# Editing a nanobody against bacterial MutS

Target, from the bacterial DNA mismatch repair protein MutS: MMNNIAKFLINGTLDLHTFHPSDVKALVPDYLIECKKIGIYDVRIIHGKGTGVLRGIVHSVLSELSYVAHFQLAGESEGAWGATLVTLKRIASP

Starting nanobody (VHH): DVQLVESGGGLVQPGGSLRLSCAASESISGIRLLAWYRQGPGEQRELVAVILLSGKEIYADSVKGRFTISRDNAKNMVYLLMSNLRPEDTAVYYCNRMGYEPWGQGTQVTVSS

The site was a largely helical face of the target, where hydrophobic F19, L27, Y31 and I38 lay among acidic D23, D30 and E34. The starting binder met the hydrophobic residues with L33 in CDR1, V50 and I58 in CDR2, M98 and Y100 in CDR3, and framework L47 and A60. Its R32, K56, K64 and R97 formed salt bridges with the acids.

All structures and binding effects described here were computed, and none was measured. Residues are numbered sequentially along each chain, without an antibody numbering scheme. Each round edited the best design so far, called the parent sequence, and was compared with it.

## Round 1: Y to S at position 100

The variant with Y to S at position 100, in CDR3, was predicted to bind about as well as the parent sequence. Y100 had rested against the target's I38 and I40, whereas the small serine only grazed target N11. Elsewhere, binder L52 reached target D30 and binder M98 reached target C35, which may have offset the loss of the ring. The edit was not kept.

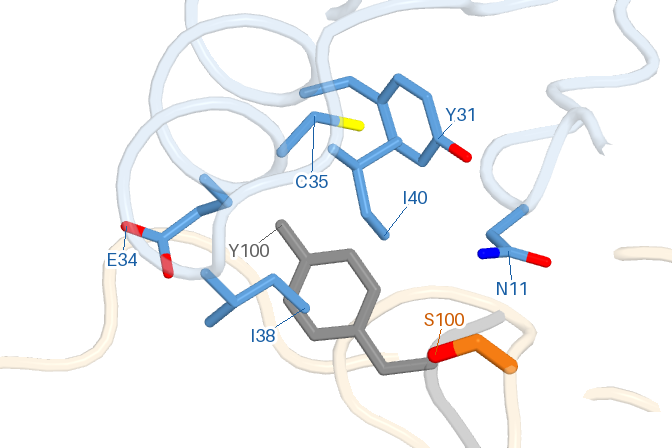
Y to S at position 100, with the old side chain in gray, the new one in orange and target residues N11, Y31, E34, C35, I38 and I40 in blue. Here and below, any dashes link polar atoms that lie close in one sampled model; the text follows the consensus of the predictions, so the two can differ.

## Round 2: L to M at position 52

When L to M at position 52 was introduced into CDR2, predicted binding improved. Leucine had touched only the target's A26, while methionine spanned A26 and D30, a helical turn apart. The longer, unbranched side chain probably fitted this stretch better. The gain came even though binder M98 lost its backbone hydrogen bond to target Y31, and binder Y100 left target I40. This variant became the parent sequence.

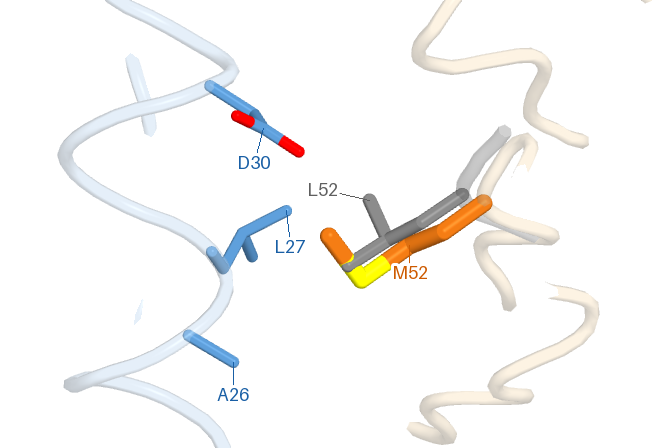
L to M at position 52, beside target A26, L27 and D30.

## Round 3: Y to L at position 59

Y to L at position 59, in CDR2, was likely neutral for binding, according to the prediction. Y59 had only brushed the target's F19, and leucine made no lasting contact. The binder settled into a different pose, with its Y37, L47 and M98 engaging target F8 and its M98 leaving target Y31. These changes apparently balanced out, and the parent sequence stayed as it was.

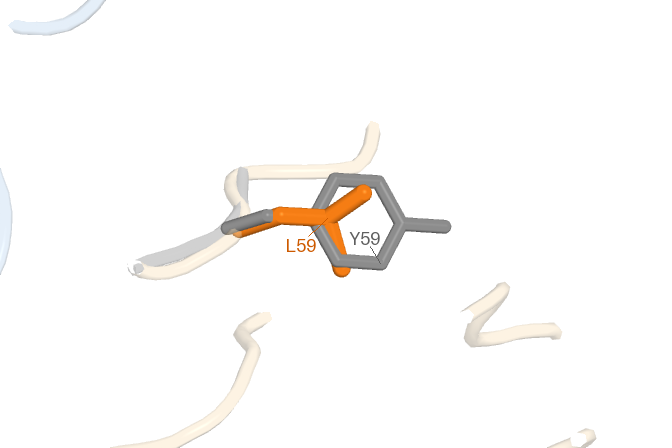
Y to L at position 59, with the old binder laid onto the new pose and no target residue near enough to draw.

## Round 4: R to H at position 32

The variant with R to H at position 32, in CDR1, was predicted to lower affinity. Histidine kept arginine's packing against target D30, I33 and E34 and the backbone hydrogen bond to E34, but the salt bridge with D30 became a hydrogen bond. The pose moved, and binder M52 traded target D30 for L27.

Histidine is shorter and mostly uncharged at neutral pH. The result suggested that pairing with the acid was worth more than relieving the repulsion between binder R32 and nearby target K37. The edit was dropped.

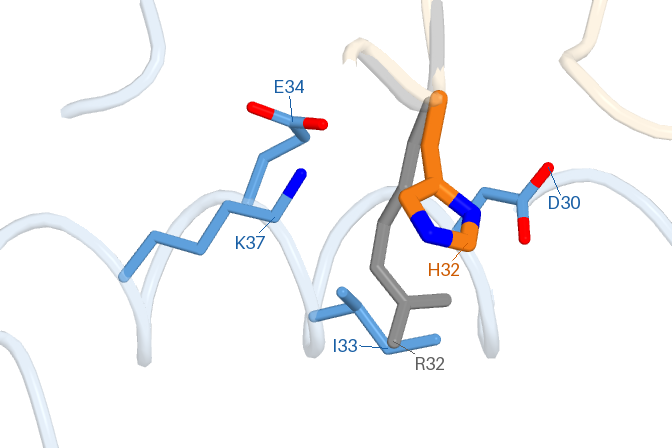
R to H at position 32, with the old binder laid onto the new pose, near target D30, I33, E34 and K37.

## Round 5: Y to E at position 59

With Y to E at position 59, modelled binding went down. Like leucine before it, glutamate gave up the light touch on target F19 and made no stable contact of its own. The pose shifted, and binder M52 again moved from target D30 to L27. Direct contacts did not explain why glutamate fared worse than leucine, although added negative charge may be unwelcome opposite an acidic face. The parent sequence was retained.

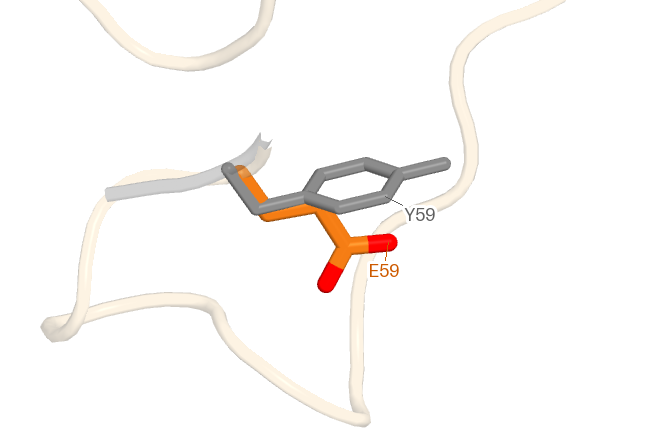
Y to E at position 59, with the old binder laid onto the new pose and no target residue within drawing range.

## Round 6: positions 54, 99 and 101

Together, S to T at position 54, G to A at position 99 and E to G at position 101 gave a predicted gain in affinity. In CDR3, G99 had barely reached the target, whereas A99 sat against target Y31, E34 and C35. Position 54 in CDR2 and position 101 in CDR3 had no lasting contact before or after. Binder M98 added packing on target L27 and binder Y100 on target E34, while binder R32 lost its backbone hydrogen bond to E34.

The alanine methyl may have filled a small gap, and removing E101 may have eased repulsion from the target's acids, but no variant separated these effects. All three edits passed into the new parent sequence.

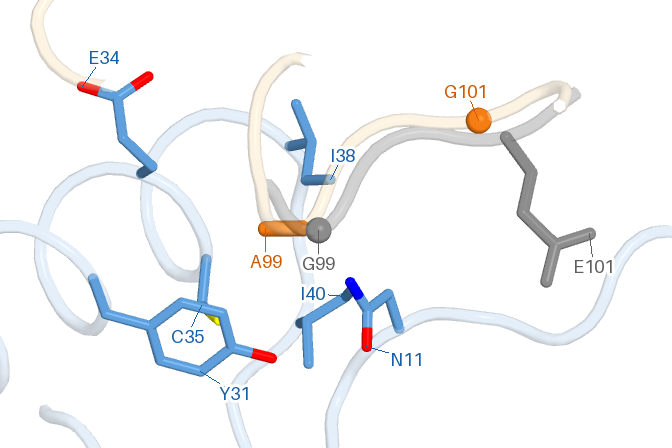
G to A at position 99 and E to G at position 101, with target N11, Y31, E34, C35, I38 and I40.

## Round 7: positions 52, 53 and 99

When M to L at position 52, L to A at position 53 and A to F at position 99 were introduced, predicted binding declined sharply. No reliable pose emerged, so the new contacts could not be read. In the parent sequence, M52 had covered target A26 and D30, L53 had made no stable contact, and A99 had nestled against target Y31, E34 and C35. A phenyl ring could have crowded that last spot, though the other edits may have contributed. None was kept.

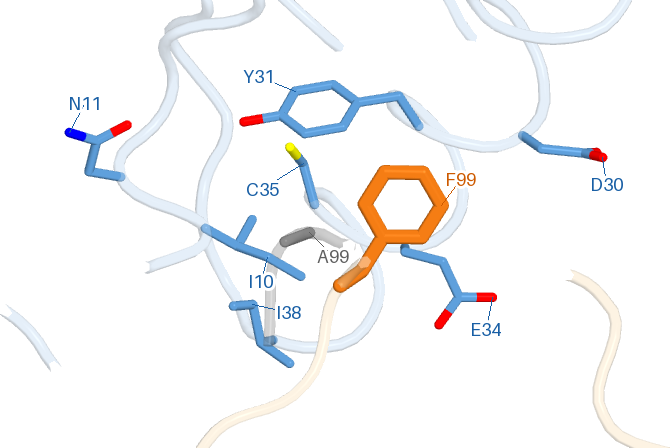
A to F at position 99, among target I10, N11, D30, Y31, E34, C35 and I38.

## Round 8: positions 32, 58 and 98

The combination of R to N at position 32, I to R at position 58 and M to G at position 98 was predicted to be highly detrimental to binding. The variant could not be placed on the target with confidence. R32 had formed salt bridges with target D30 and E34, I58 had lain against target F19 and D23, and M98 had covered target L27 and Y31. The edits removed one paired charge and two hydrophobic side chains at once, so the loss could not be assigned to any one of them. The set was discarded.

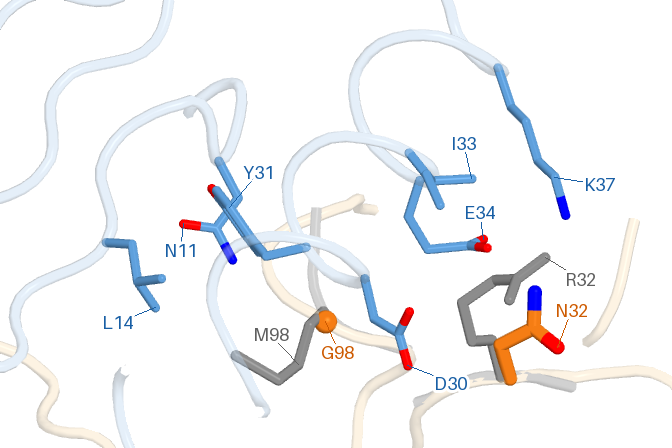
R to N at position 32 and M to G at position 98, laid onto the earlier design's pose near target L14, D30, Y31, I33, E34 and K37.

## Round 9: M to R at position 98

The variant with M to R at position 98, in CDR3, was classed as strongly affinity-lowering in the prediction. It too lacked a dependable pose. Methionine had supplied a flexible, nonpolar surface to the target's L27 and Y31. Arginine is also long and flexible, but burying its charge against those residues would probably be costly. M98 stayed in the parent sequence.

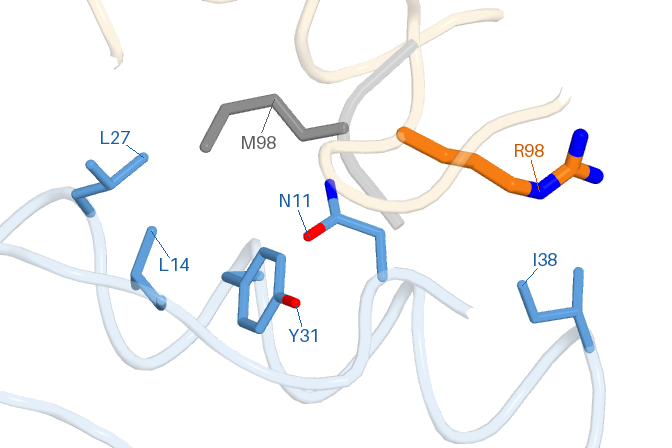
M to R at position 98, laid onto the earlier design's pose beside target N11, L14, L27, Y31 and I38.

## Round 10: positions 59, 99 and 102

With Y to F at position 59, A to W at position 99 and P to A at position 102, computed binding fell steeply. In place of alanine's compact fit, W99 spread over target I10, L14, L27, Y31 and E34 and hydrogen-bonded to D30. F59 made no lasting contact, and A102 only skimmed target N3.

The pose changed, and binder R32 stopped packing against target D30 and E34, while binder L33 left target L27. The bulky indole may have won its contacts by displacing CDR1, although it was not tested alone. The edits were not carried forward.

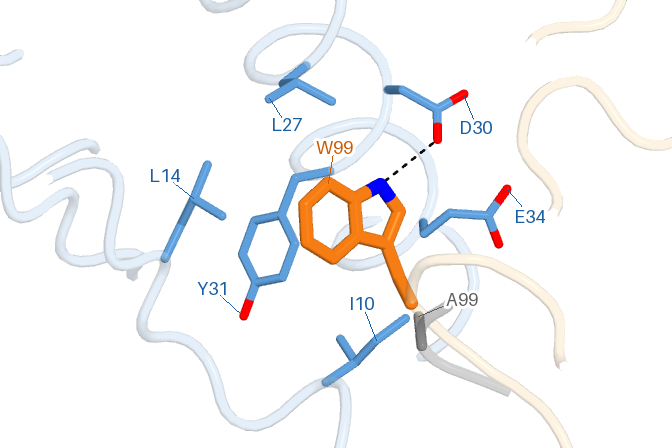
A to W at position 99, with the old binder laid onto the new pose, among target I10, L14, L27, D30, Y31 and E34.

## Round 11: L to Q at position 33

L to Q at position 33, in CDR1, gave a large predicted loss of affinity. The binder's leucine had packed against target L27, D30 and Y31. Glutamine kept the D30 contact and hydrogen-bonded to the backbone of Y31, but no longer packed against L27 or Y31. A polar amide was apparently a poor substitute for hydrophobic cover here, even with a hydrogen bond to offer. The leucine was retained.

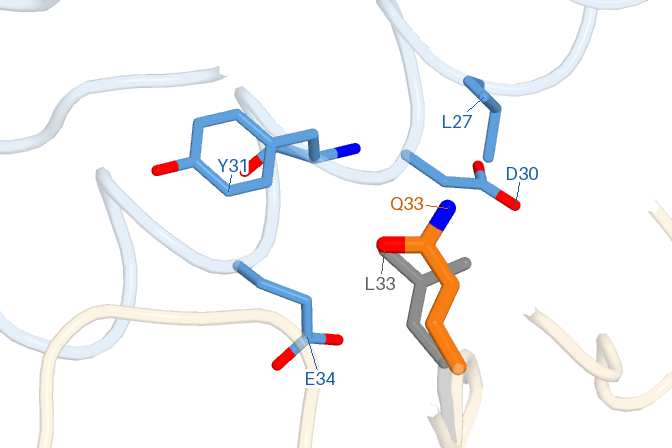
L to Q at position 33, facing target L27, D30, Y31 and E34.

## Round 12: R to H at position 32

When R to H at position 32 was introduced into the current parent sequence, predicted binding declined, as in round 4. Arginine by now bridged both target D30 and E34, and histidine offered only hydrogen bonds and packing in their place. The pose shifted, bringing a few new contacts but separating binder L47, V50 and M52 from target F19, L27 and D30, respectively. The same result in two backgrounds strengthened the case for a positive charge here, and R32 stayed.

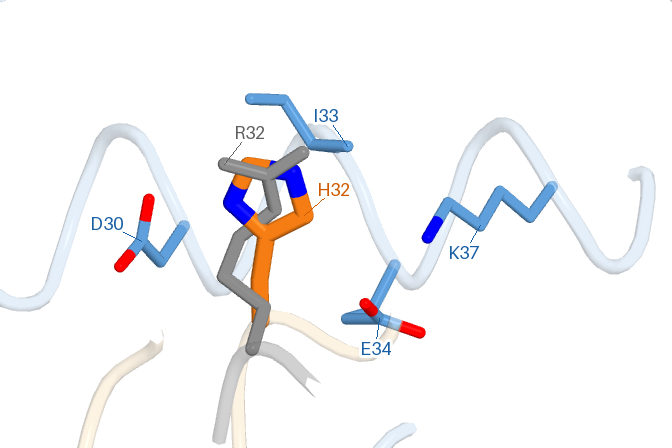
R to H at position 32, alongside target D30, I33, E34 and K37.

## Round 13: K to R at position 56

K to R at position 56, in CDR2, was predicted to benefit binding. Arginine preserved lysine's salt bridge with target D23 and its packing on A26, and added a hydrogen bond to the backbone of target S22. The guanidinium group has several hydrogen-bond donors, which probably let it serve both partners. Binder D61 lost its packing on target T18 but kept their backbone hydrogen bond. This variant became the parent sequence.

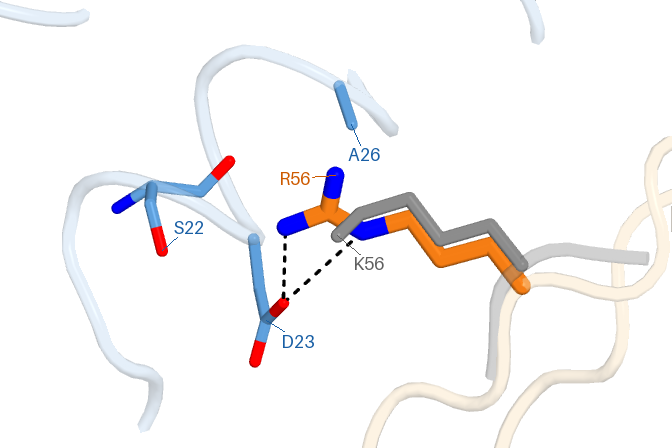
K to R at position 56, next to target S22, D23 and A26.

## Round 14: Y to F at position 100

The variant with Y to F at position 100 was predicted to lower affinity greatly. In this parent sequence, Y100 hydrogen-bonded to target E34 and packed against E34 and I38. Phenylalanine, which lacks the hydroxyl, only grazed target I10. The pose moved, costing binder R32 its packing on target D30 and binder A99 its packing on target Y31.

The hydroxyl may have held the ring and loop in place. Serine had been tolerated in round 1, but Y100 had no bond to E34 then, so its importance seemed to depend on the surrounding sequence. The edit was dropped.

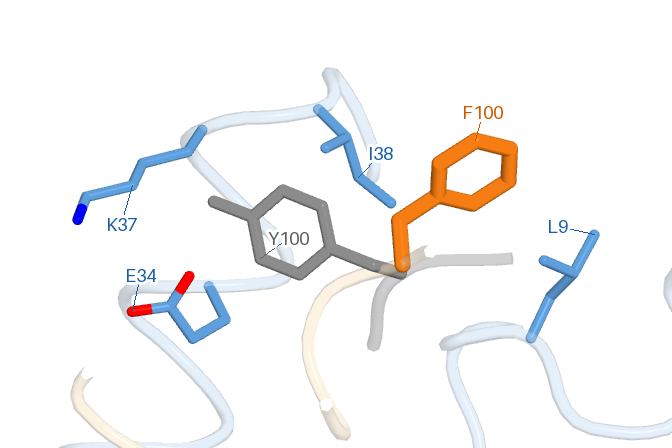
Y to F at position 100, near target L9, E34, K37 and I38.

## Round 15: positions 33, 100 and 101

With L to I at position 33, Y to K at position 100 and G to K at position 101, expected binding went far down. The binder's I33 kept leucine's contacts with target L27, D30 and Y31, and K101 made no stable contact. K100 touched target N11 and I38 but lacked tyrosine's hold on E34. Binder R97 replaced R32 as the salt-bridge partner of target E34, while binder A60 and K64 lost target F19 and D23, respectively.

Losing Y100 was a plausible cause given round 14, though it was not isolated here. Extra positive charge did not rescue the variant, and it was set aside.

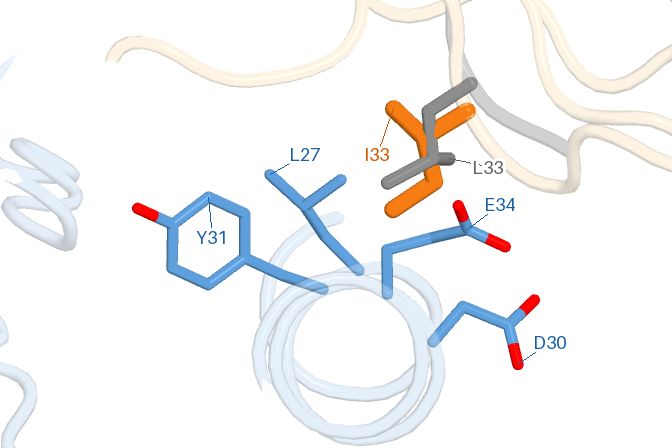
L to I at position 33, facing target L27, D30, Y31 and E34.

## Round 16: positions 32, 56 and 100

The variant with R to S at position 32, R to G at position 56 and Y to I at position 100 showed a large predicted loss of affinity. It yielded no trustworthy pose. In the parent sequence, R32 had paired with target D30 and E34, R56 with target D23, and Y100 with target E34. None of the replacements could form a salt bridge, and isoleucine had no hydroxyl, so their combined effect probably left the acids short of partners. The edits were not kept.

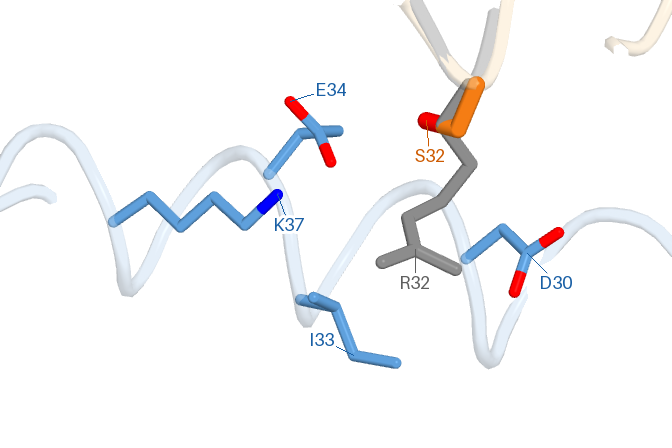
R to S at position 32, laid onto the earlier design's pose near target D30, I33, E34 and K37.

## The best design

The best design came from round 13. It carried L to M at position 52, S to T at position 54, K to R at position 56, G to A at position 99 and E to G at position 101. It was predicted to bind far better than the starting nanobody, with a confidently modelled interface.

Final nanobody: DVQLVESGGGLVQPGGSLRLSCAASESISGIRLLAWYRQGPGEQRELVAVIMLTGREIYADSVKGRFTISRDNAKNMVYLLMSNLRPEDTAVYYCNRMAYGPWGQGTQVTVSS

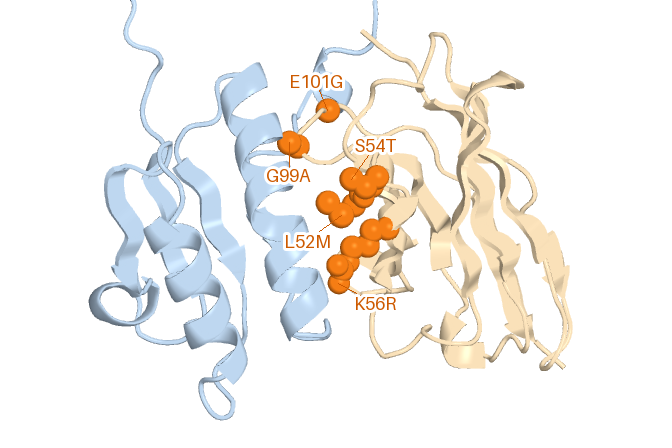
The whole final complex, with the target in pale blue, the binder in pale orange and side chains that differ from the start as orange spheres.

## What the target wants from a binder

The predictions favored nonpolar cover over the target's L27 and Y31, supplied chiefly by binder L33 and M98. A polar residue at 33 or a charged one at 98 was enough to weaken modelled binding severely. Methionine at binder position 52 was preferred to leucine along target A26 and D30, and binder L47, I58 and A60 covered target F19.

Around this patch, the predictions favored well-placed partners for the acids: binder R32 for target D30 and E34, binder R56 for target D23 and the S22 backbone, and, in the later designs, the hydroxyl of binder Y100 for target E34. Binder position 99 appeared to suit a small side chain such as alanine, although that evidence came only from combined edits.

The changes to avoid, on these predictions, were histidine at binder position 32, glutamate at 59, polar or charged residues over the hydrophobic patch, loss of Y100 once it bonded to target E34, and probably bulky aromatics at 99.